Scientist: What surface of lipoprotein NlpC does this nanobody cover?

The target is: MNVPLSSSPSFTNVYKEWKGTPYKLGGTTQKGIDCSAFVQVGFADVLNMQLPRTTAEQARKGKWVDIKALKKGDLVFFKTGRRLRHVGIYMGNSEFLHASTSQGVMISNLKNPYWQRTYWQARRITP

The starting nanobody is: EVQLVESGGGVVQPGGSLRLSCVASRISFDDYAMAWYRQTPGNQRDWLATIISGYPPDYADSVKGRFTVSRDNAKNTVYLQMNSLRPEDTALYYCRDVLDDYWGQGTLVTVSS

Here is the predicted structure of the unmutated complex.
């Protein structure tokens, strides 16, 4: 897992370091990373927590959280295809940090119609 | 510390236009995600638009086609061009640095005849 240059544990540093990283299914590096691997990077760097490798495993961790009760650091999950699942890290105010399949590492908003339509669940991972 | 200052609010008739500005002190906008929100009394802040350098802007359905977010990185300024204003657009408008969760003080927009 690539954690080369985090001098302080913040989502700002994770985003700045990884912005522009393209999506690659199964990827784990700054040459290409998938959504669940990027969540692993964020949790390791910012929260000092180890998460499972796959989106499916991550979707079963922690406590279920109602969308109206989301807090920064919660995982948000989406059904983006028949058997495709997607995950990001909630940033507050309807925003989440993720490795987008089309745009790479970026911030998106839950109020965007696509993300509203595909929203599945949220999980709070606590130590 | 980042300071964000919104300006450009005022009173306008329905159908009118305003351009809001948000100036950041102390840092370059190049790497930051900036967003616009608005708030009416007794309600949560509503997301309107997000602009990230290198990515297309994103908009809430309620303002898509009427509002346009843009940025001038040389001036550390983000703009919200608001056209075809309606009475329901009356609110306190905030800009936000999403990653570090900094907010401005807000600028008031009132749309009334």
């Amino acid at each position: 897992m690539n954690v080369p240059l985090s001098s302080s544990p913040s989502f700002t540093n994770v985003y700045k370091e990884w912005k522009g990283t393209p999506y690659k299914l199964g990827g784990t590096t700054q040459k290409g990373i998938d959504c669940s691997a990027f969540v692993q990077v964020g949790f390791a760097d910012v929260l000092n927590m180890q998460l499972p490798r796959t989106t499916a495993e991550q979707a079963r961790k922690g406590k279920w959280v109602d969308i109206k009760a989301l807090k920064k650091g919660d995982l948000v999950f989406f059904k983006t295809g028949r058997r495709l699942r997607h995950v990001g890290i909630y940033m507050g105010n309807s925003e989440f940090l993720h490795a987008s399949t089309s745009q790479g590492v970026m911030i998106s908003n839950l109020k965007n119609p696509y993300w509203q339509r595909t929203y599945w669940q949220a999980r709070r991972i606590t130590p | 510390e980042v300071q964000l200052v919104e300006s450009g609010g005022g009173v306008v008739q329905p159908g009118g236009s305003l351009r809001l500005s948000c100036v950041a002190s102390r840092i370059s906008f190049d790497d930051y995600a900036m967003a616009w929100y608005r708030q009416t009394p007794g309600n949560q802040r509503d997301w309107l638009a997000t602009i990230i350098s290198g990515y297309p802007p994103d908009y809430a359905d309620s303002v898509k086609g009427r509002f346009t977010v843009s940025r001038d990185n040389a001036k550390n300024t983000v703009y919200l061009q608001m056209n075809s204003l309606r009475p329901e657009d009356t609110a306190l408008y905030y800009c936000r640095d999403v990653l570090d969760d900094y907010w401005g003080q807000g600028t008031l927009v009132t749309v009334s005849s």

Colleague: It covers several strands and their neighboring helices and loops. There, the target's Tyr15, Met106 and Ile107 offer hydrophobic surface, alongside acidic Glu95 and several lysines. Numbering is sequential along each chain, not by an antibody scheme. All structures and effects on binding here are computed, so they are plausible estimates rather than measurements.

Scientist: What comes of changing the binder's aspartate 58 to glutamate, in CDR2?

Colleague: The modelled interaction gets stronger, and this variant becomes the parent, the design that further edits build on. A hydrogen bond to target Asn112 gives way to light contacts with Met106, Ser108, Asn109 and Asn112. Elsewhere, binder Ser53 gains a hydrogen bond to target Lys19 and the packing shifts, so the benefit may be indirect.

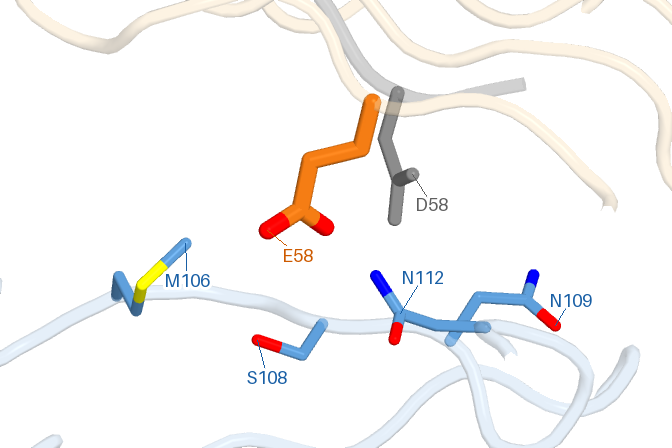
Aspartate 58 to glutamate, with the old side chain gray, the new one orange, and target Met106, Ser108, Asn109 and Asn112 blue. The close-ups each come from a single predicted structure, whose polar contacts are dashed; only those that persist from model to model count as bonds in the text.

Scientist: And glutamate 58 to aspartate, with leucine 99 to isoleucine in CDR3?

Colleague: The calculation strongly disfavors it. The parent's Leu99 rests against target Thr12 and Tyr15, but the variant has no reliable placement, so contacts cannot apportion blame.

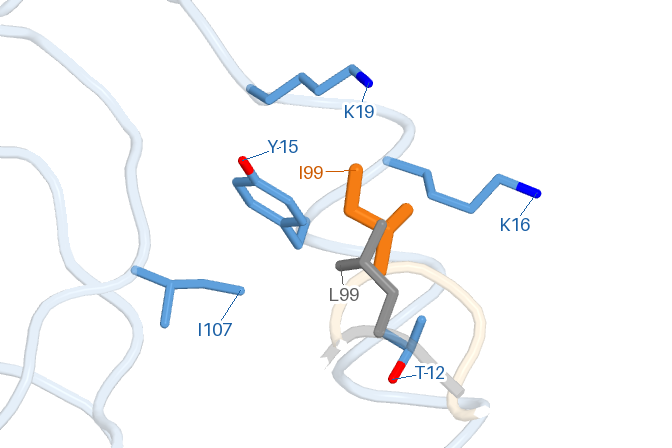
Leucine 99 to isoleucine, near target Thr12, Tyr15 and Lys16.

Scientist: What about valine 98 to leucine with leucine 99 to isoleucine?

Colleague: The modelled interaction gets much weaker, and the binder's position becomes uncertain. Its Val98 normally lies against target Glu95 and Ile107. Reshaping adjacent CDR3 side chains may spoil that fit.

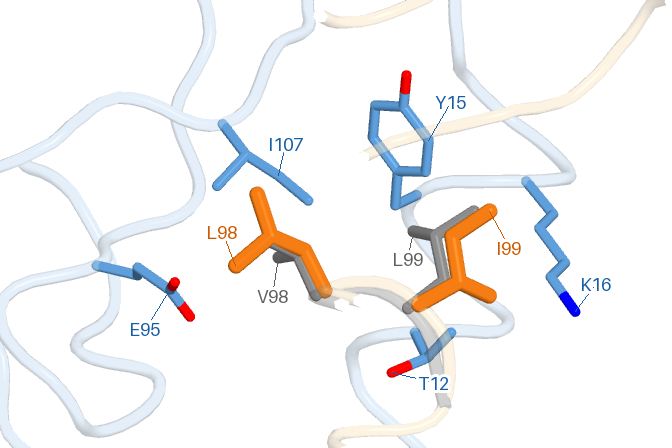
Valine 98 to leucine and leucine 99 to isoleucine, overlaid on the parent's pose near target Tyr15, Glu95 and Ile107.

Scientist: Tyrosine 55 to phenylalanine in CDR2, with aspartate 100 to glutamate in CDR3?

Colleague: This pair is favored by the calculation and carried forward. Without the hydroxyl, Phe55 loses hydrogen bonds to the target backbone at Gly20 and Val105, yet still lies against Lys19, Gln103 and Met106. Binder Glu100 forms a salt bridge with target Lys16, which aspartate only grazed. The extra reach plausibly helps, though neither edit is tested alone.

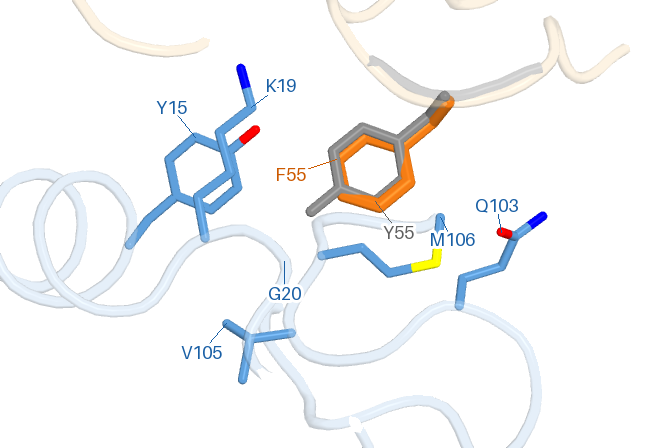
Tyrosine 55 to phenylalanine, among target Lys19, Gly20, Gln103, Val105 and Met106.

Scientist: What does leucine 99 to isoleucine do by itself?

Colleague: It weakens the modelled interaction, so the parent stays. Ile99 keeps contact with target Tyr15 and adds Lys16, but binder Ser53 and Phe55 lose contacts with target Lys19. A change in CDR3 apparently can disturb CDR2.

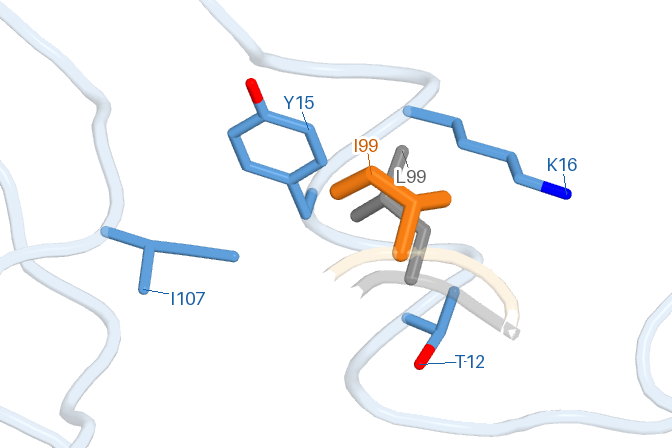
Leucine 99 to isoleucine, beside target Tyr15 and Lys16.

Scientist: How about phenylalanine 55 to glutamate with arginine 96 to leucine?

Colleague: That is heavily disfavored by the calculation, and no dependable pose emerges. The binder gives up both an aromatic packing surface and the CDR3 charge that pairs with target Glu95. Either loss could matter.

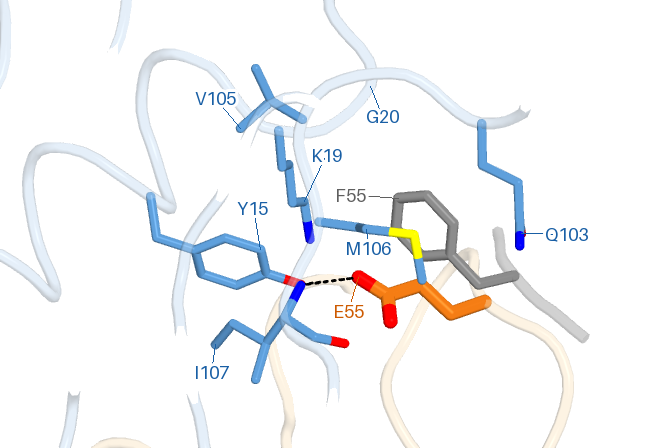
Phenylalanine 55 to glutamate, near target Lys19, Gln103 and Met106.

Scientist: Serine 28 to aspartate in CDR1, with glutamate 58 to aspartate?

Colleague: The modelled interaction is far weaker, with no trustworthy arrangement. Binder Ser28 has no consistent target contact in the parent. Both variants that shorten Glu58 fare badly, which casts suspicion on that edit without isolating it.

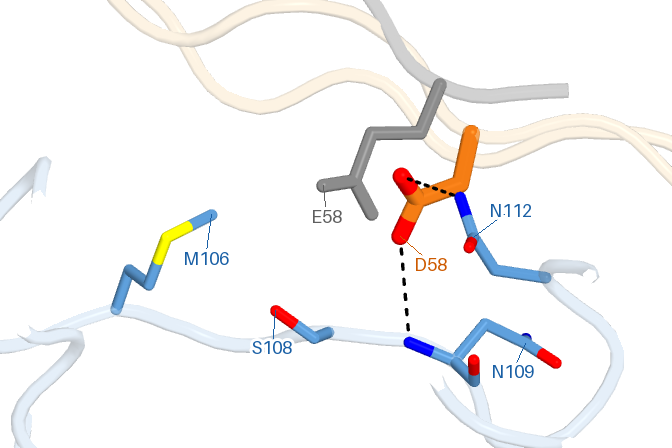
Glutamate 58 to aspartate, beside target Met106, Ser108, Asn109 and Asn112.

Scientist: Also in CDR1, what about aspartate 30 to serine with aspartate 31 to phenylalanine?

Colleague: The modelled interaction is about as strong, and the parent is retained. The pose changes: binder position 31 loses its salt bridge to target Lys19, while Ser30 brushes target Lys71. These contacts don't explain the even result.

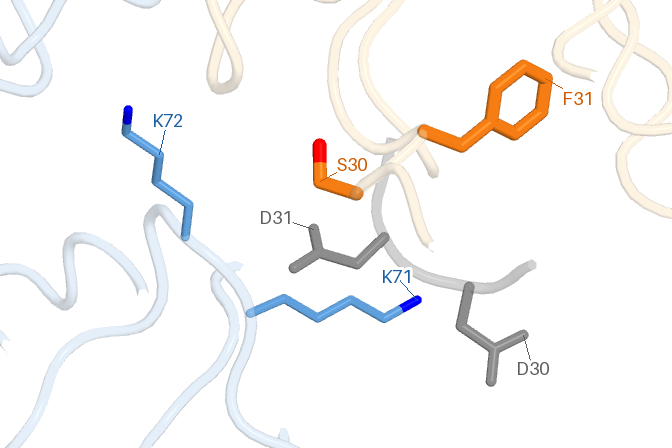
Aspartate 30 to serine and aspartate 31 to phenylalanine, with the parent overlaid on the new pose near target Lys71 and Lys72.

Scientist: And leucine 99 to valine with aspartate 101 to glutamate, both in CDR3?

Colleague: Together they strengthen the modelled interaction, giving a new parent. The smaller Val99 keeps target Tyr15 and adds Lys16. Where Asp101 only skimmed target Asn93, Glu101 meets target Thr12 and forms a salt bridge with Lys72. Again a longer acid reaches a lysine, although valine may share the credit.

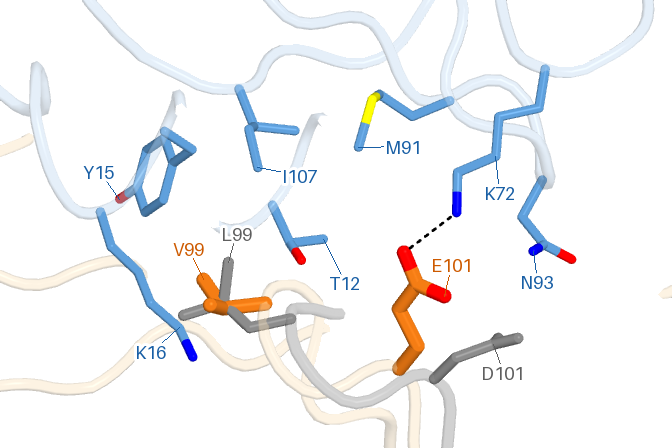
Leucine 99 to valine and aspartate 101 to glutamate, with target Thr12, Tyr15, Lys16 and Lys72.

Scientist: Tyrosine 59 to leucine with arginine 96 to lysine?

Colleague: The calculation disfavors this sharply and cannot place the binder reliably. In the parent, Tyr59 of CDR2 only grazes target Pro113, whereas Arg96 pairs with target Glu95. Lysine keeps the charge but lacks arginine's flat, branched hydrogen-bonding group, which may matter here.

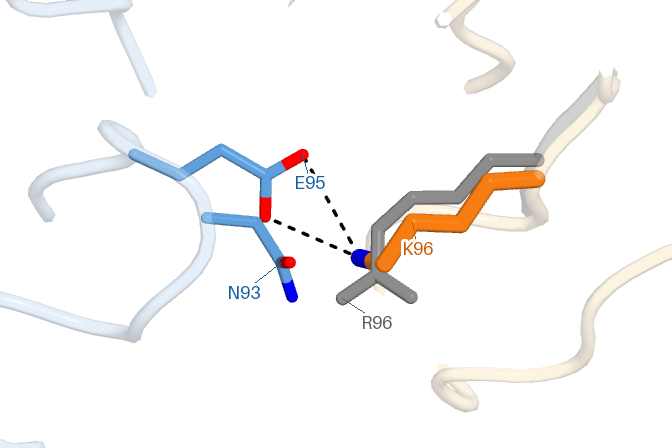
Arginine 96 to lysine, near target Asn93 and Glu95.

Scientist: What of phenylalanine 55 to isoleucine with tyrosine 59 to phenylalanine?

Colleague: The modelled interaction gets weaker. Binder position 59 still brushes target Pro113. Ile55 retains target Gln103 and Met106 but loses Lys19, as does binder Ser53. A flat ring perhaps supports this part of CDR2 better.

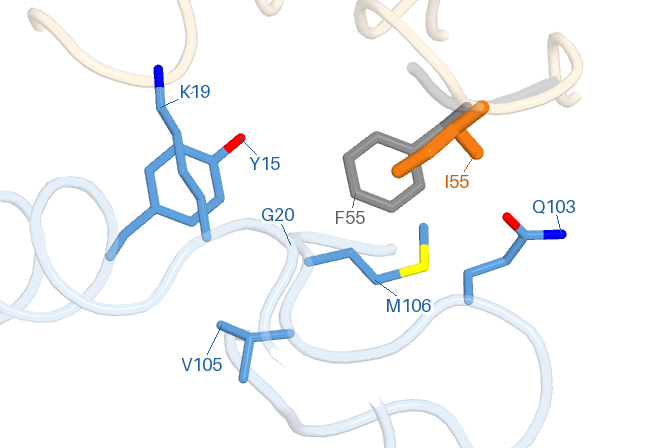
Phenylalanine 55 to isoleucine, facing target Lys19, Gln103 and Met106.

Scientist: And isoleucine 52 to leucine, in CDR2?

Colleague: The calculation is essentially indifferent, so isoleucine stays. Light contacts with target Tyr15, Lys19 and Ile107 become firmer packing against Ile107 alone, while binder Phe55 loses Lys19. Gain and loss may cancel.

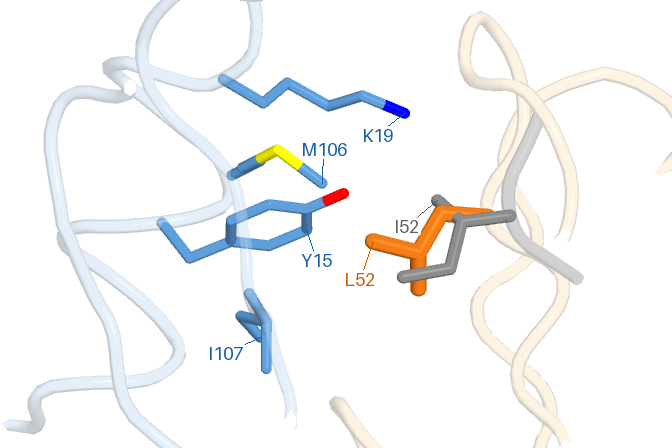
Isoleucine 52 to leucine, beside target Tyr15, Lys19 and Ile107.

Scientist: What if isoleucine 52 to leucine comes with arginine 96 to serine?

Colleague: Then the modelled interaction weakens greatly, leaving no credible pose. Since Leu52 alone is neutral, the likely cause is Ser96, which cannot form a salt bridge with target Glu95.

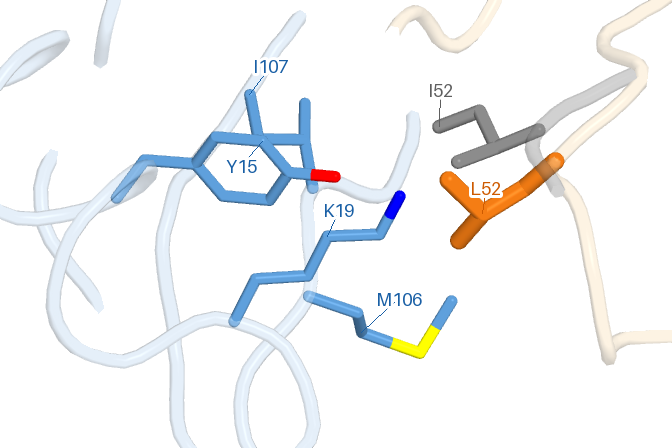
Isoleucine 52 to leucine, overlaid on the parent's pose near target Tyr15, Lys19 and Ile107.

Scientist: Phenylalanine 55 to tryptophan with glutamate 101 to aspartate?

Colleague: This variant is strongly disfavored by the calculation. The bulkier Trp55 keeps only target Gln103, and binder Ser53 loses its hydrogen bond to target Lys19. The shorter Asp101 gives up target Thr12 and Lys72 for a faint touch on Asn93. Both sites may contribute.

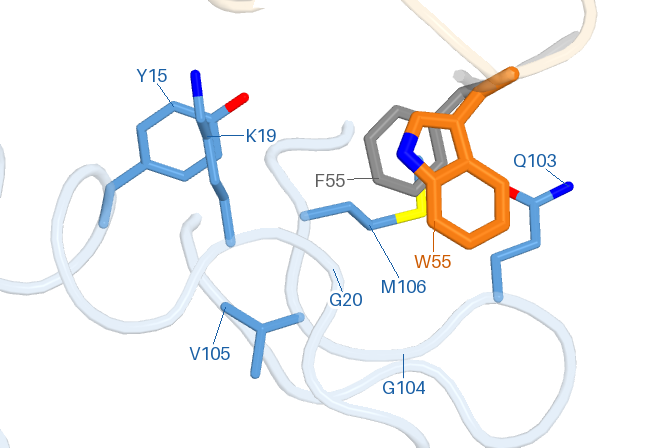
Phenylalanine 55 to tryptophan, near target Lys19, Gln103 and Met106.

Scientist: How does glycine 54 to threonine fare with arginine 96 to lysine?

Colleague: The modelled interaction becomes much weaker, and the placement is unresolved. Binder Gly54 makes no lasting contact, but threonine could restrict the CDR2 backbone. Lysine opposite target Glu95 is again suspect, though not isolated.

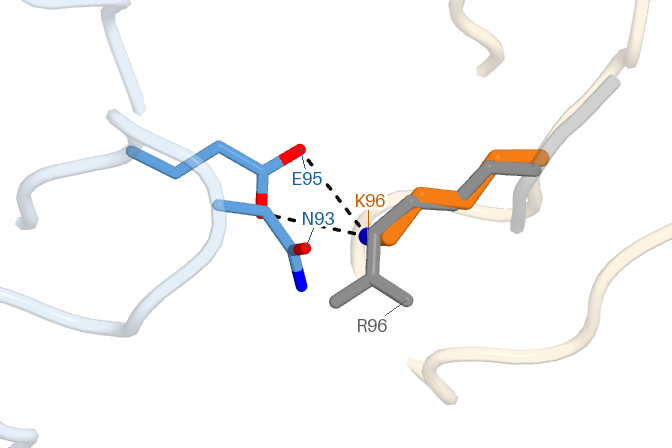
Arginine 96 to lysine, beside target Asn93 and Glu95.

Scientist: And valine 98 to isoleucine with glutamate 101 to tyrosine?

Colleague: The calculation disfavors it by a wide margin, without a convincing pose. Tyrosine removes the charge that pairs with target Lys72, and isoleucine may crowd target Glu95 and Ile107.

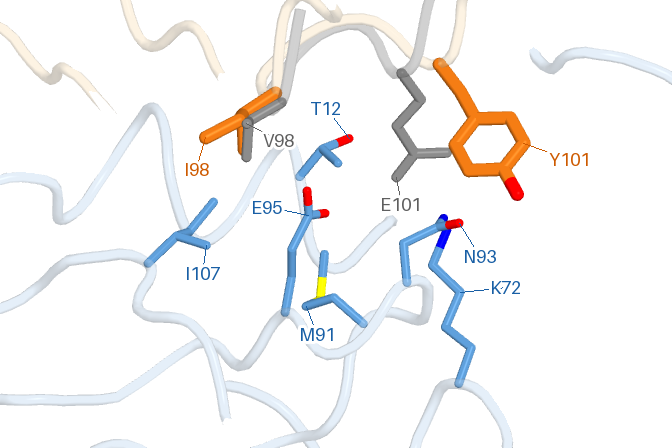
Valine 98 to isoleucine and glutamate 101 to tyrosine, overlaid on the parent's pose near target Lys72, Glu95 and Ile107.

Scientist: Which design comes out best overall?

Colleague: The one carrying Phe55, Glu58, Val99, Glu100 and Glu101. Its modelled interaction is far stronger than the starting design's, with moderate confidence in the predicted interface.

Its sequence is: EVQLVESGGGVVQPGGSLRLSCVASRISFDDYAMAWYRQTPGNQRDWLATIISGFPPEYADSVKGRFTVSRDNAKNTVYLQMNSLRPEDTALYYCRDVVEEYWGQGTLVTVSS

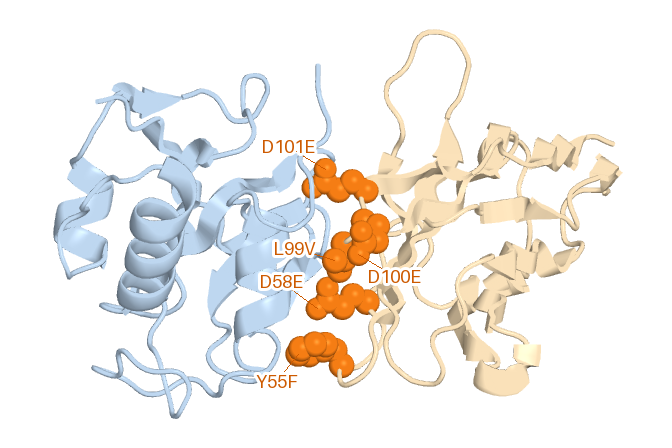
The final complex, with the target pale blue, the binder pale orange and side chains that differ from the start as orange spheres.

Scientist: So what does this target want from a binder?

Colleague: The predictions favor matched charges around compact hydrophobic packing. Binder Arg96 pairs with target Glu95, while binder Asp31, Glu100 and Glu101 reach target Lys19, Lys16 and Lys72, respectively. Small valines at binder positions 98 and 99 cover target Ile107 and Tyr15. In CDR2, they favor Glu58, and Phe55 against target Gln103 and Met106, with binder Ser53 bonded to target Lys19. The unedited framework adds Tyr37 at target Asn93 and Glu95, and Trp47 at target Asn109, Lys111 and Asn112.

They argue against replacing binder Arg96, enlarging Val98, putting isoleucine at 99, shortening Glu58 or Glu101, and exchanging Phe55 for glutamate, isoleucine or tryptophan. Most of those warnings rest on paired edits, so the clearest are to keep Arg96 and avoid Ile99.